The target was the chloroplastic Calvin cycle protein CP12-3 of Arabidopsis thaliana, possibly represented here by a single domain. Its site comprised two helices and their connecting loop, a surface rich in acidic residues interspersed with arginines and hydrophobic side chains.

Target sequence: LMMVTKATAKYMGTKMREEKLSEMIEEKVKEATEVCEAEEMSEECRVAWDEVEEVSQARADLRIKLKLLNQDPLESFCQENPETDECRIYED

Starting design, a 67-residue minibinder: SAFFELARKLLRVIENRGGGTIELIRLFREYQSMGMELAKTASPEEKKELEKMMKKIRKAFIEILKQ

Predicted structure:
Amino acid sequence: LMMVTKATAKYMGTKMREEKLSEMIEEKVKEATEVCEAEEMSEECRVAWDEVEEVSQARADLRIKLKLLNQDPLESFCQENPETDECRIYED
Amino acid sequence: SAFFELARKLLRVIENRGGGTIELIRLFREYQSMGMELAKTASPEEKKELEKMMKKIRKAFIEILKQ
């Protein structure tokens, strides 16, 4: 059995979402390439690249979150869950 | 012109890998929009040359995105 902290699970969940967006970007780039090869100056070509930008922005946002989580997974967890016992200083 | 200056800037960013992927995509979209606007008043020959240039830059842009 693998034990995973809550901070590690949040990192891995965010990483899986980032990877899914990377796959979507590849698909959108492929679609944009096909549309634009048919007619480079078409509105459809422009819209296809608008979609690529939208998904790429979402991935960029997740990459920033991953960078913060990688620096200190517990600290990042505590920013989102300040009431958790692990994020409080205990007295003896 | 502004379009050729933007094309030069885009190629420079591609060469230097400056900025993140989203910044490169935004530059490409700005360049694409400007080229389409120029095409509205271009002669058939100018439009053909414009399309050829835009295809070359798009292909270079796509190659960087794969990295």
């Amino acid at each position: 059995l693998m034990m995973v902290t809550k901070a590690t699970a949040k990192y891995m969940g965010t990483k899986m979402r980032e990877e899914k967006l990377s796959e979507m970007i590849e698909e959108k780039v492929k679609e944009a390439t096909e549309v634009c090869e048919a007619e480079e100056m078409s509105e459809e070509c422009r819209v296809a690249w608008d979609e690529v930008e939208e998904v790429s922005q979402a991935r960029a946002d997740l990459r920033i979150k991953l960078k913060l989580l990688n620096q200190d997974p517990l600290e990042s967890f505590c920013q989102e869950n300040p009431e958790t016992d692990e994020c409080r200083i205990y007295e003896d | 012109s502004a379009f050729f200056e933007l094309a030069r800037k885009l190629l420079r960013v591609i060469e230097n890998r400056g900025g993140g992927t989203i910044e490169l995509i935004r530059l490409f979209r700005e360049y694409q929009s400007m080229g389409m606007e120029l095409a509205k008043t271009a002669s058939p020959e100018e439009k053909k040359e414009l399309e050829k240039m835009m295809k070359k830059i798009r292909k270079a842009f796509i190659e960087i995105l794969k990295q």

All structures and outcomes were computational predictions, and none was confirmed by experiment. Each trial mutated the incumbent, the best design at that point.

## Trial 1: position 36

The binder's methionine 36, which rested against target Met41 and Arg46 from helix 2, was mutated to alanine. This was expected to weaken the complex, and the starting design was retained. The variant could not be placed reliably on the target, so loss of packing was only a plausible explanation.

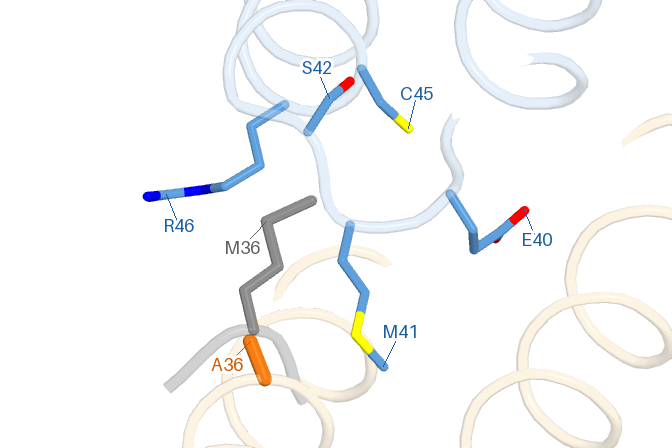
Methionine 36 to alanine near target Met41 and Arg46, with the old side chain gray, the new one orange and target residues blue. These views use one predicted model apiece and draw its polar contacts as dashes; only those that persist from model to model count as bonds in the text.

## Trial 2: positions 32 and 50

Glutamine 32 to tyrosine (binder helix 2) was paired with leucine 50 to tyrosine (helix 3). The glutamine had grazed target Cys36, Cys45, Arg46 and Trp49, and the leucine had grazed target Met41. The variant was predicted to bind less favorably than the incumbent and was discarded. No dependable binding geometry emerged; either ring may have crowded the interface.

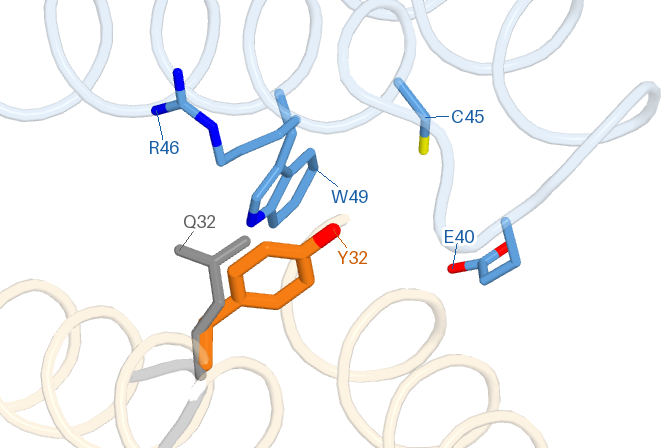
Glutamine 32 to tyrosine near target Arg46 and Trp49, with the old binder superimposed on the new pose.

## Trial 3: position 62

Isoleucine 62 in binder helix 3, which lay against target Trp49, was mutated to serine. Given this change, the model expected improved binding, and the variant became the incumbent. Serine only brushed target Thr33 and Trp49. Removing a branched side chain may have let the tryptophan settle better among neighboring binder residues.

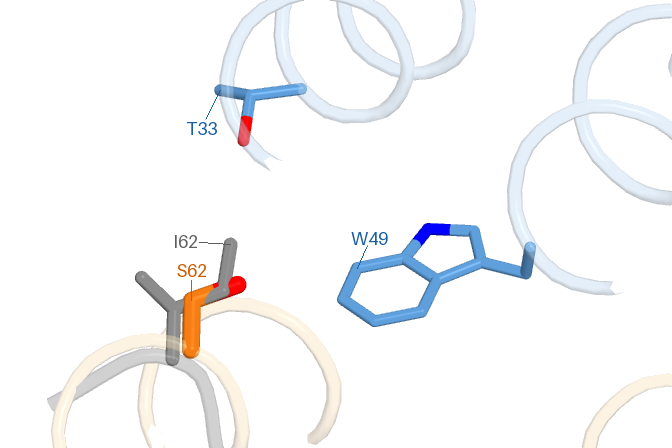
Isoleucine 62 to serine beside target Thr33 and Trp49.

## Trial 4: position 22

Isoleucine 22 in binder helix 2, then touching target Ser56 and Gln57, was mutated to methionine. The mutation was expected to strengthen the complex and was kept. The binder shifted, with Met22 meeting target Gln57, Ala60 and Ile64. A hydrogen bond to target Gln57 passed from binder Arg26 to Arg29. Methionine's longer reach may have suited this particular pose.

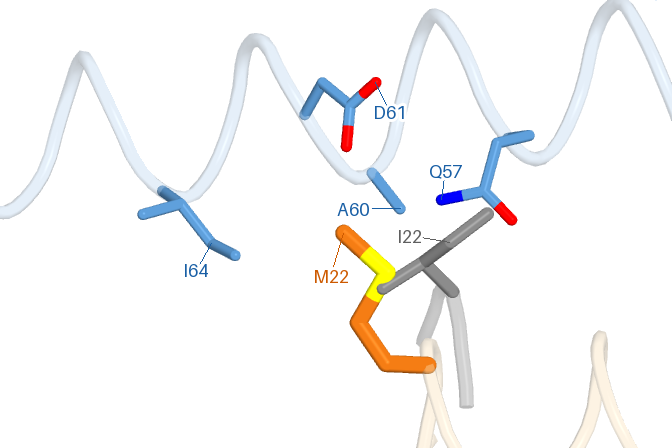
Isoleucine 22 to methionine near target Gln57, Ala60 and Ile64, with the old binder superimposed on the new pose.

## Trial 5: position 32

The binder's glutamine 32, now against target Arg46, was mutated to glutamate. The variant was computed to bind about as favorably as the incumbent, which stayed. Glutamate sat near the like charges of target Asp50 and Glu53, a repulsion perhaps offset by nearby basic residues.

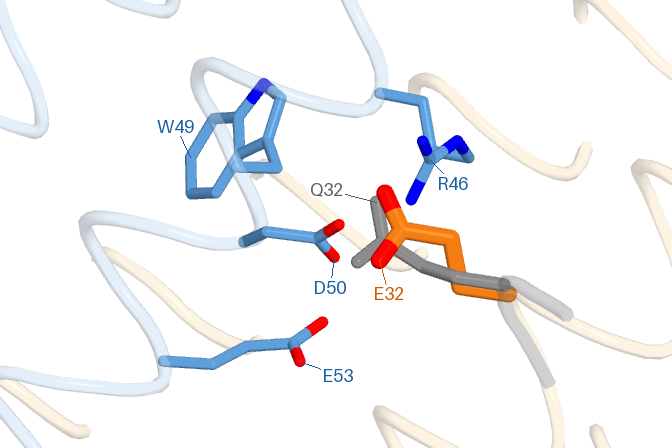
Glutamine 32 to glutamate among target Arg46, Asp50 and Glu53.

## Trial 6: position 36

Methionine 36 to alanine was tried on the updated incumbent, where the methionine still contacted target Met41 and Arg46. The model expected greatly diminished binding, and the mutation was rejected. Alanine lost target Met41 and scarcely reached Arg46, and the binder shifted. A methyl group was probably too small to support the interface beside the target loop.

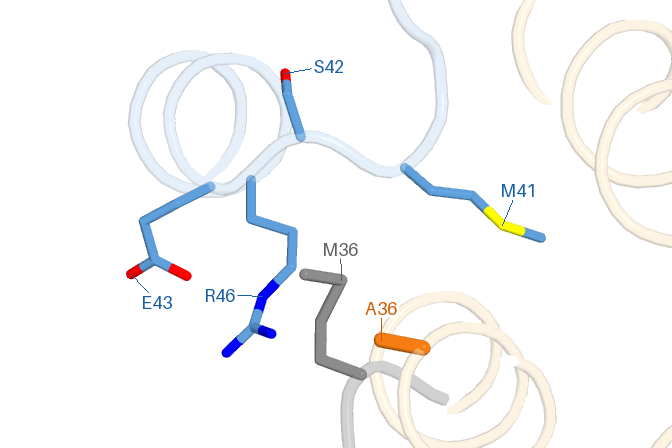
Methionine 36 to alanine near target Met41, Ser42 and Arg46.

## Trial 7: positions 48 and 61

Lysine 48 to glutamate accompanied phenylalanine 61 to leucine, both in binder helix 3. The lysine had no persistent target contact, whereas the phenylalanine lay against target Trp49. The pair was expected to strengthen the complex slightly and was carried forward. Binder Glu48 also lacked a stable partner, while Leu61 preserved the tryptophan contact, suggesting that an aromatic ring was dispensable. Neither mutation could be credited separately.

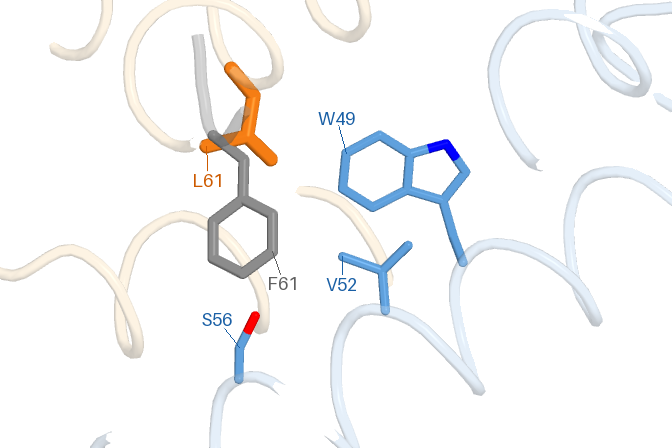
Phenylalanine 61 to leucine near target Trp49, Val52 and Ser56.

## Trial 8: position 25

Isoleucine 25 in binder helix 2, which touched target Glu53, was mutated to leucine. Predicted binding was about as favorable as the incumbent's, and isoleucine was retained. Leucine additionally reached target Trp49, but binder Arg29 lost its salt bridge to target Asp50, so gains and losses may have balanced.

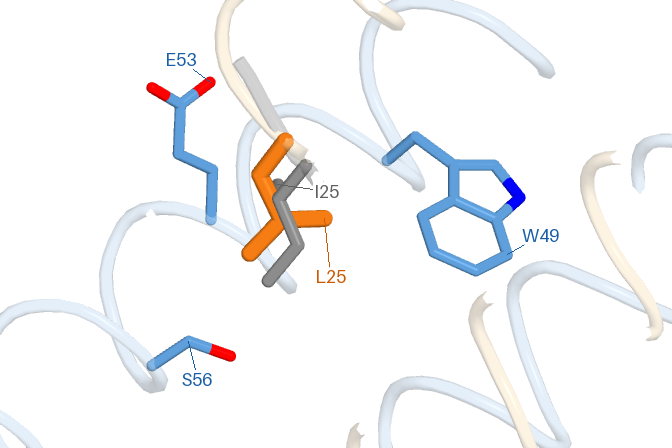
Isoleucine 25 to leucine near target Trp49 and Glu53.

## Trial 9: position 30

Glutamate 30 in binder helix 2, which had no lasting target contact, was mutated to aspartate. Given this change, predicted binding was probably diminished, and the incumbent stood. Aspartate likewise made no stable contact. Its lower helix propensity offered a possible reason where the contacts gave no clear one.

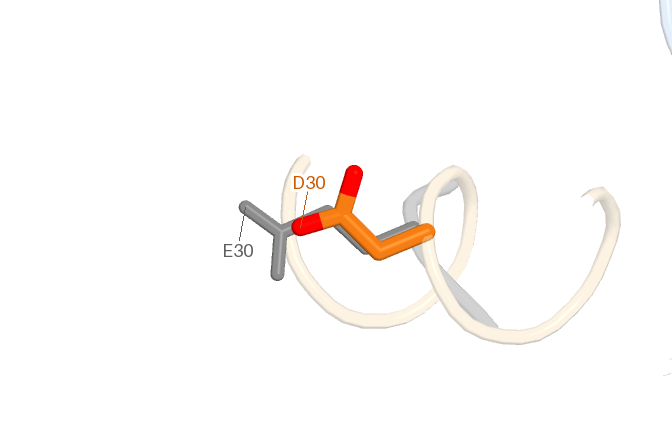
Glutamate 30 to aspartate, with no target residue near enough to draw.

## Trial 10: position 22

The binder's methionine 22, then contacting target Ser56, Gln57 and Ala60, was reverted to isoleucine. This was expected to leave the strength of the complex essentially unchanged, and methionine stayed. Isoleucine lost target Ala60, while binder Arg26 gained packing against target Glu53. Methionine's earlier advantage apparently depended on the surrounding sequence or pose.

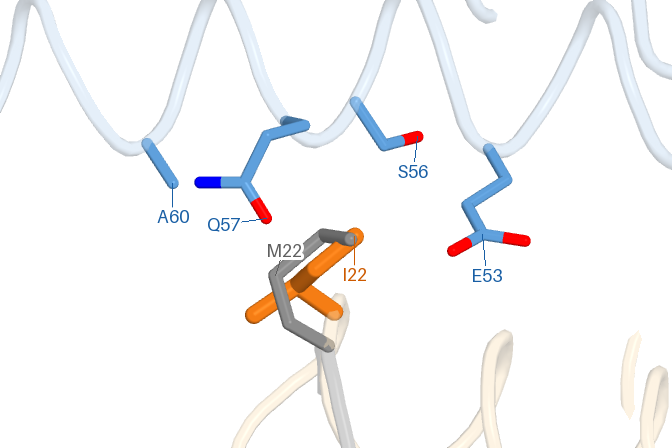
Methionine 22 to isoleucine near target Ser56, Gln57 and Ala60.

## Trial 11: positions 29 and 36

Arginine 29 to lysine was combined with methionine 36 to isoleucine in binder helix 2. The arginine had touched target Trp49 and formed salt bridges with Asp50 and Glu53, close to the target's positive Arg46. The methionine had contacted target Met41 and Arg46. The variant was predicted to bind more favorably than the incumbent and replaced it.

Binder Lys29 kept both salt bridges without the close approach to target Arg46, and Ile36 added target Ser42 to the existing contacts. Binder Leu65 and Gln67 also gained backbone hydrogen bonds to target Arg59 and Arg63, respectively. Reduced repulsion or better loop packing could have contributed, but neither mutation was tested alone.

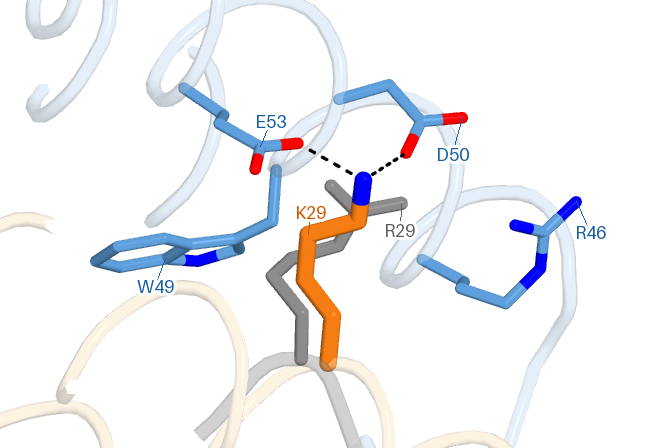
Arginine 29 to lysine among target Arg46, Trp49, Asp50 and Glu53.

## Trial 12: positions 21 and 50

Threonine 21 to glutamate (binder helix 2) was paired with leucine 50 to methionine. The threonine had no regular target partner, and the leucine touched target Met41. The model expected essentially unaltered binding, and neither mutation was kept. Binder Glu21 formed salt bridges with target Arg59 and Arg63, while Met50 maintained the Met41 contact. The cost of desolvating the charges may have cancelled their attraction.

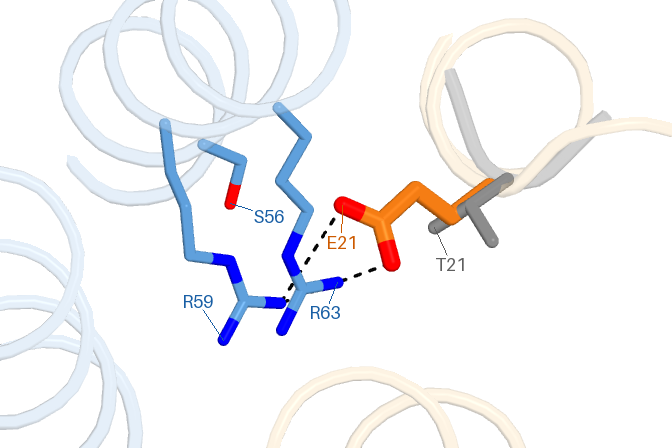
Threonine 21 to glutamate near target Arg59 and Arg63.

## Trial 13: position 54

Methionine 54 in binder helix 3, which rested on target Met41, was mutated to glycine. The complex was expected to be about as strong, and the incumbent remained. Glycine only skimmed target Glu40 and Met41, but binder Tyr31 came into contact with Met41, possibly compensating for the missing side chain.

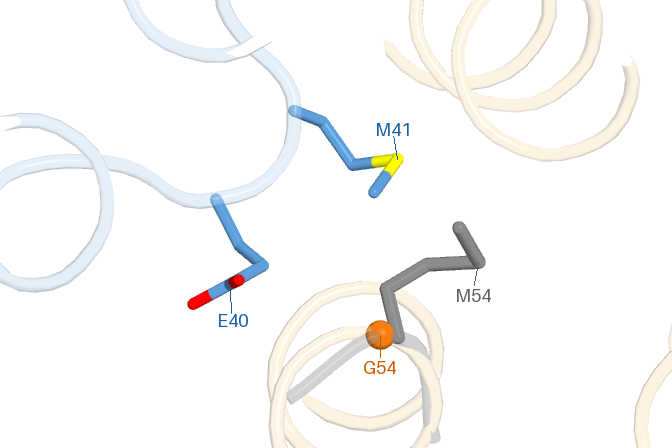
Methionine 54 to glycine beside target Glu40 and Met41.

## Trial 14: position 25

Isoleucine 25 to leucine was repeated on the current incumbent, where isoleucine still touched target Glu53. The variant was predicted to bind about equally well and was not adopted. Leucine again added target Trp49, while binder Lys29 lost packing against target Asp50, consistent with another even exchange.

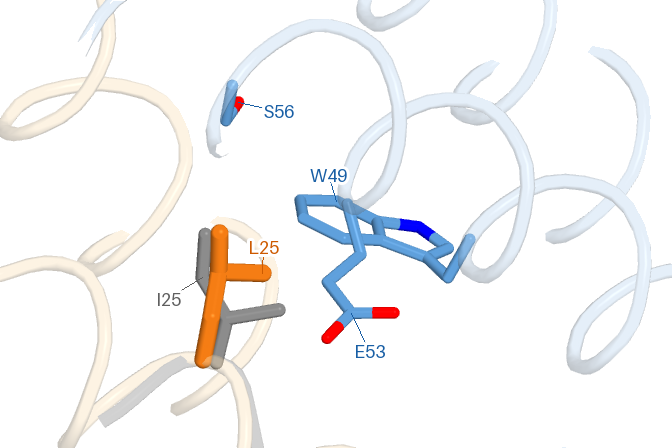
Isoleucine 25 to leucine beside target Trp49, Glu53 and Ser56.

## Trial 15: position 54

The binder's methionine 54, in contact with target Met41, was mutated to histidine. Given this change, the model expected slightly diminished binding, and methionine was retained. Histidine kept that contact and hydrogen-bonded to target Glu40, but binder Ala39 and Arg58 lost packing against target Met41 and Glu40, respectively. A rigid polar ring may have disturbed its neighbors more than the gap left by glycine did.

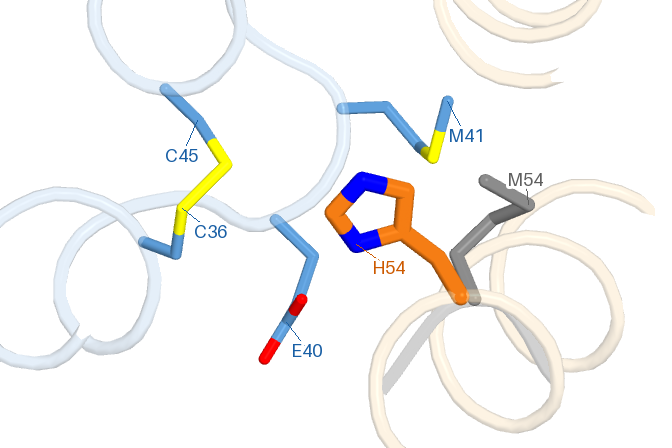
Methionine 54 to histidine near target Glu40 and Met41.

## Trial 16: positions 5 and 22

Glutamate 5 to arginine (binder helix 1) accompanied methionine 22 to isoleucine. The glutamate had no sustained target contact, and the methionine touched target Ser56, Gln57 and Ala60. The pair was expected to weaken the complex and was discarded. Binder Arg5 found no stable partner, Ile22 lost target Ala60, and binder Leu65 lost its hydrogen bond to target Arg59. The neutral reversion in trial 10 cast suspicion on the charge reversal, although the incumbent had since changed.

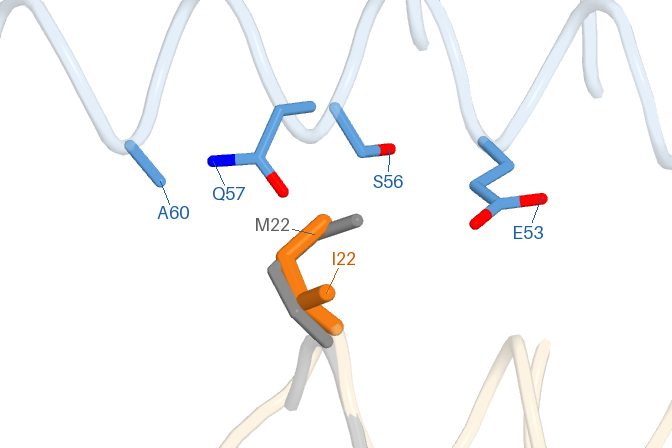
Methionine 22 to isoleucine beside target Ser56, Gln57 and Ala60.

## Trial 17: positions 44 and 54

Proline 44 to glutamate was combined with methionine 54 to glycine in binder helix 3. Only the methionine had a consistent target contact, with Met41. The variant was computed to bind less favorably, and the incumbent stood. Binder Glu44 did not engage the target, and Gly54 grazed target Glu40 and Met41. Because glycine alone had been tolerated, replacing the proline was implicated, by itself or in combination, perhaps through altered helix geometry.

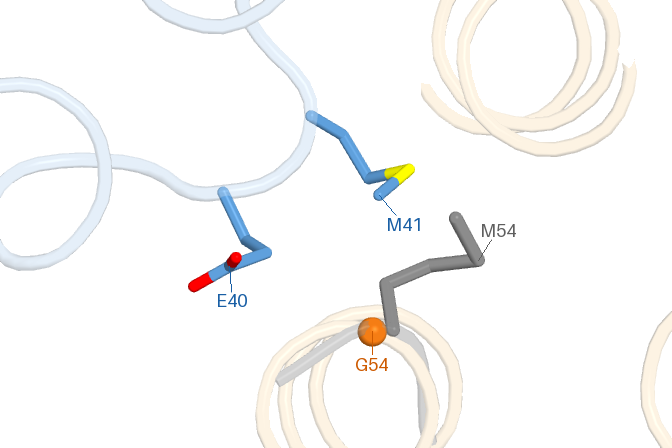
Methionine 54 to glycine near target Glu40 and Met41.

## Trial 18: positions 25 and 54

Isoleucine 25 to leucine was paired with methionine 54 to glycine; the original binder residues touched target Glu53 and Met41, respectively. The model expected roughly unaltered binding, and the incumbent was kept. Binder Leu25 added target Trp49, and binder Tyr31 met target Met41, which Gly54 hardly reached. The compensations suggested by the single mutations appeared to persist in combination.

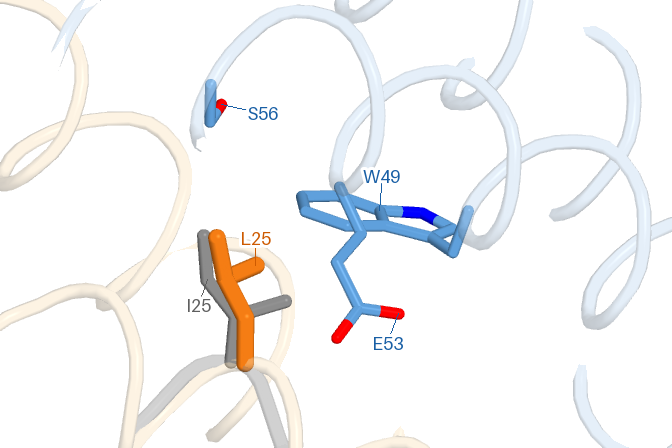
Isoleucine 25 to leucine near target Trp49, Glu53 and Ser56.

## Final design and target preferences

The best design was the trial 11 variant, predicted to bind far better than the starting design, with a confidently modelled interface. It carried isoleucine 22 to methionine, arginine 29 to lysine, methionine 36 to isoleucine, lysine 48 to glutamate, phenylalanine 61 to leucine and isoleucine 62 to serine.

Final sequence: SAFFELARKLLRVIENRGGGTMELIRLFKEYQSMGIELAKTASPEEKEELEKMMKKIRKALSEILKQ

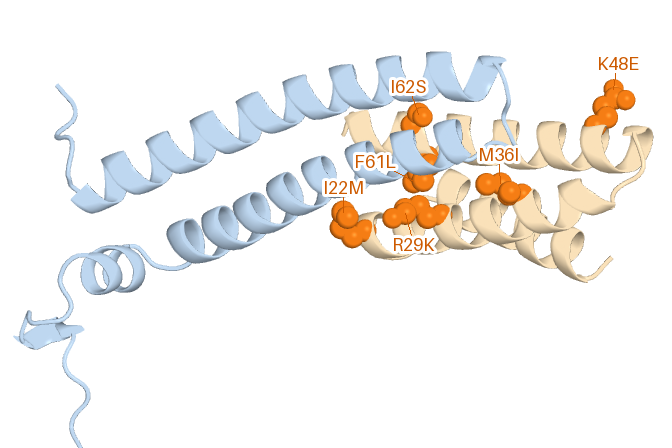
The final complex, with the target pale blue, the binder pale orange and side chains differing from the start as orange spheres.

The predictions favored hydrophobic packing around target Trp49 and Met41. Binder Phe28, Leu61, Leu65 and Arg58 surrounded the tryptophan, with small serine preferred to isoleucine at position 62. Binder Ile36, Ala39, Leu50 and Met54 gathered around the methionine; position 36 called for a substantial hydrophobic side chain, whereas position 54 tolerated glycine as a single mutation. Along the target helix, methionine at binder position 22 matched or bettered isoleucine, and position 25 accepted isoleucine or leucine.

The favored design also met the target's acids with basic residues: binder Lys29 paired with target Asp50 and Glu53, binder Lys55 with target Glu37, and binder Arg58 with target Glu37 and Glu40. Added salt bridges to the target's arginines brought no evident benefit. The predictions disfavored alanine at binder position 36 most strongly, and also the paired tyrosines at 32 and 50 and, slightly, histidine at 54. Variants carrying Arg5, Glu44 or, less certainly, Asp30 also fared worse, so binder positions outside the interface could not be assumed free to change.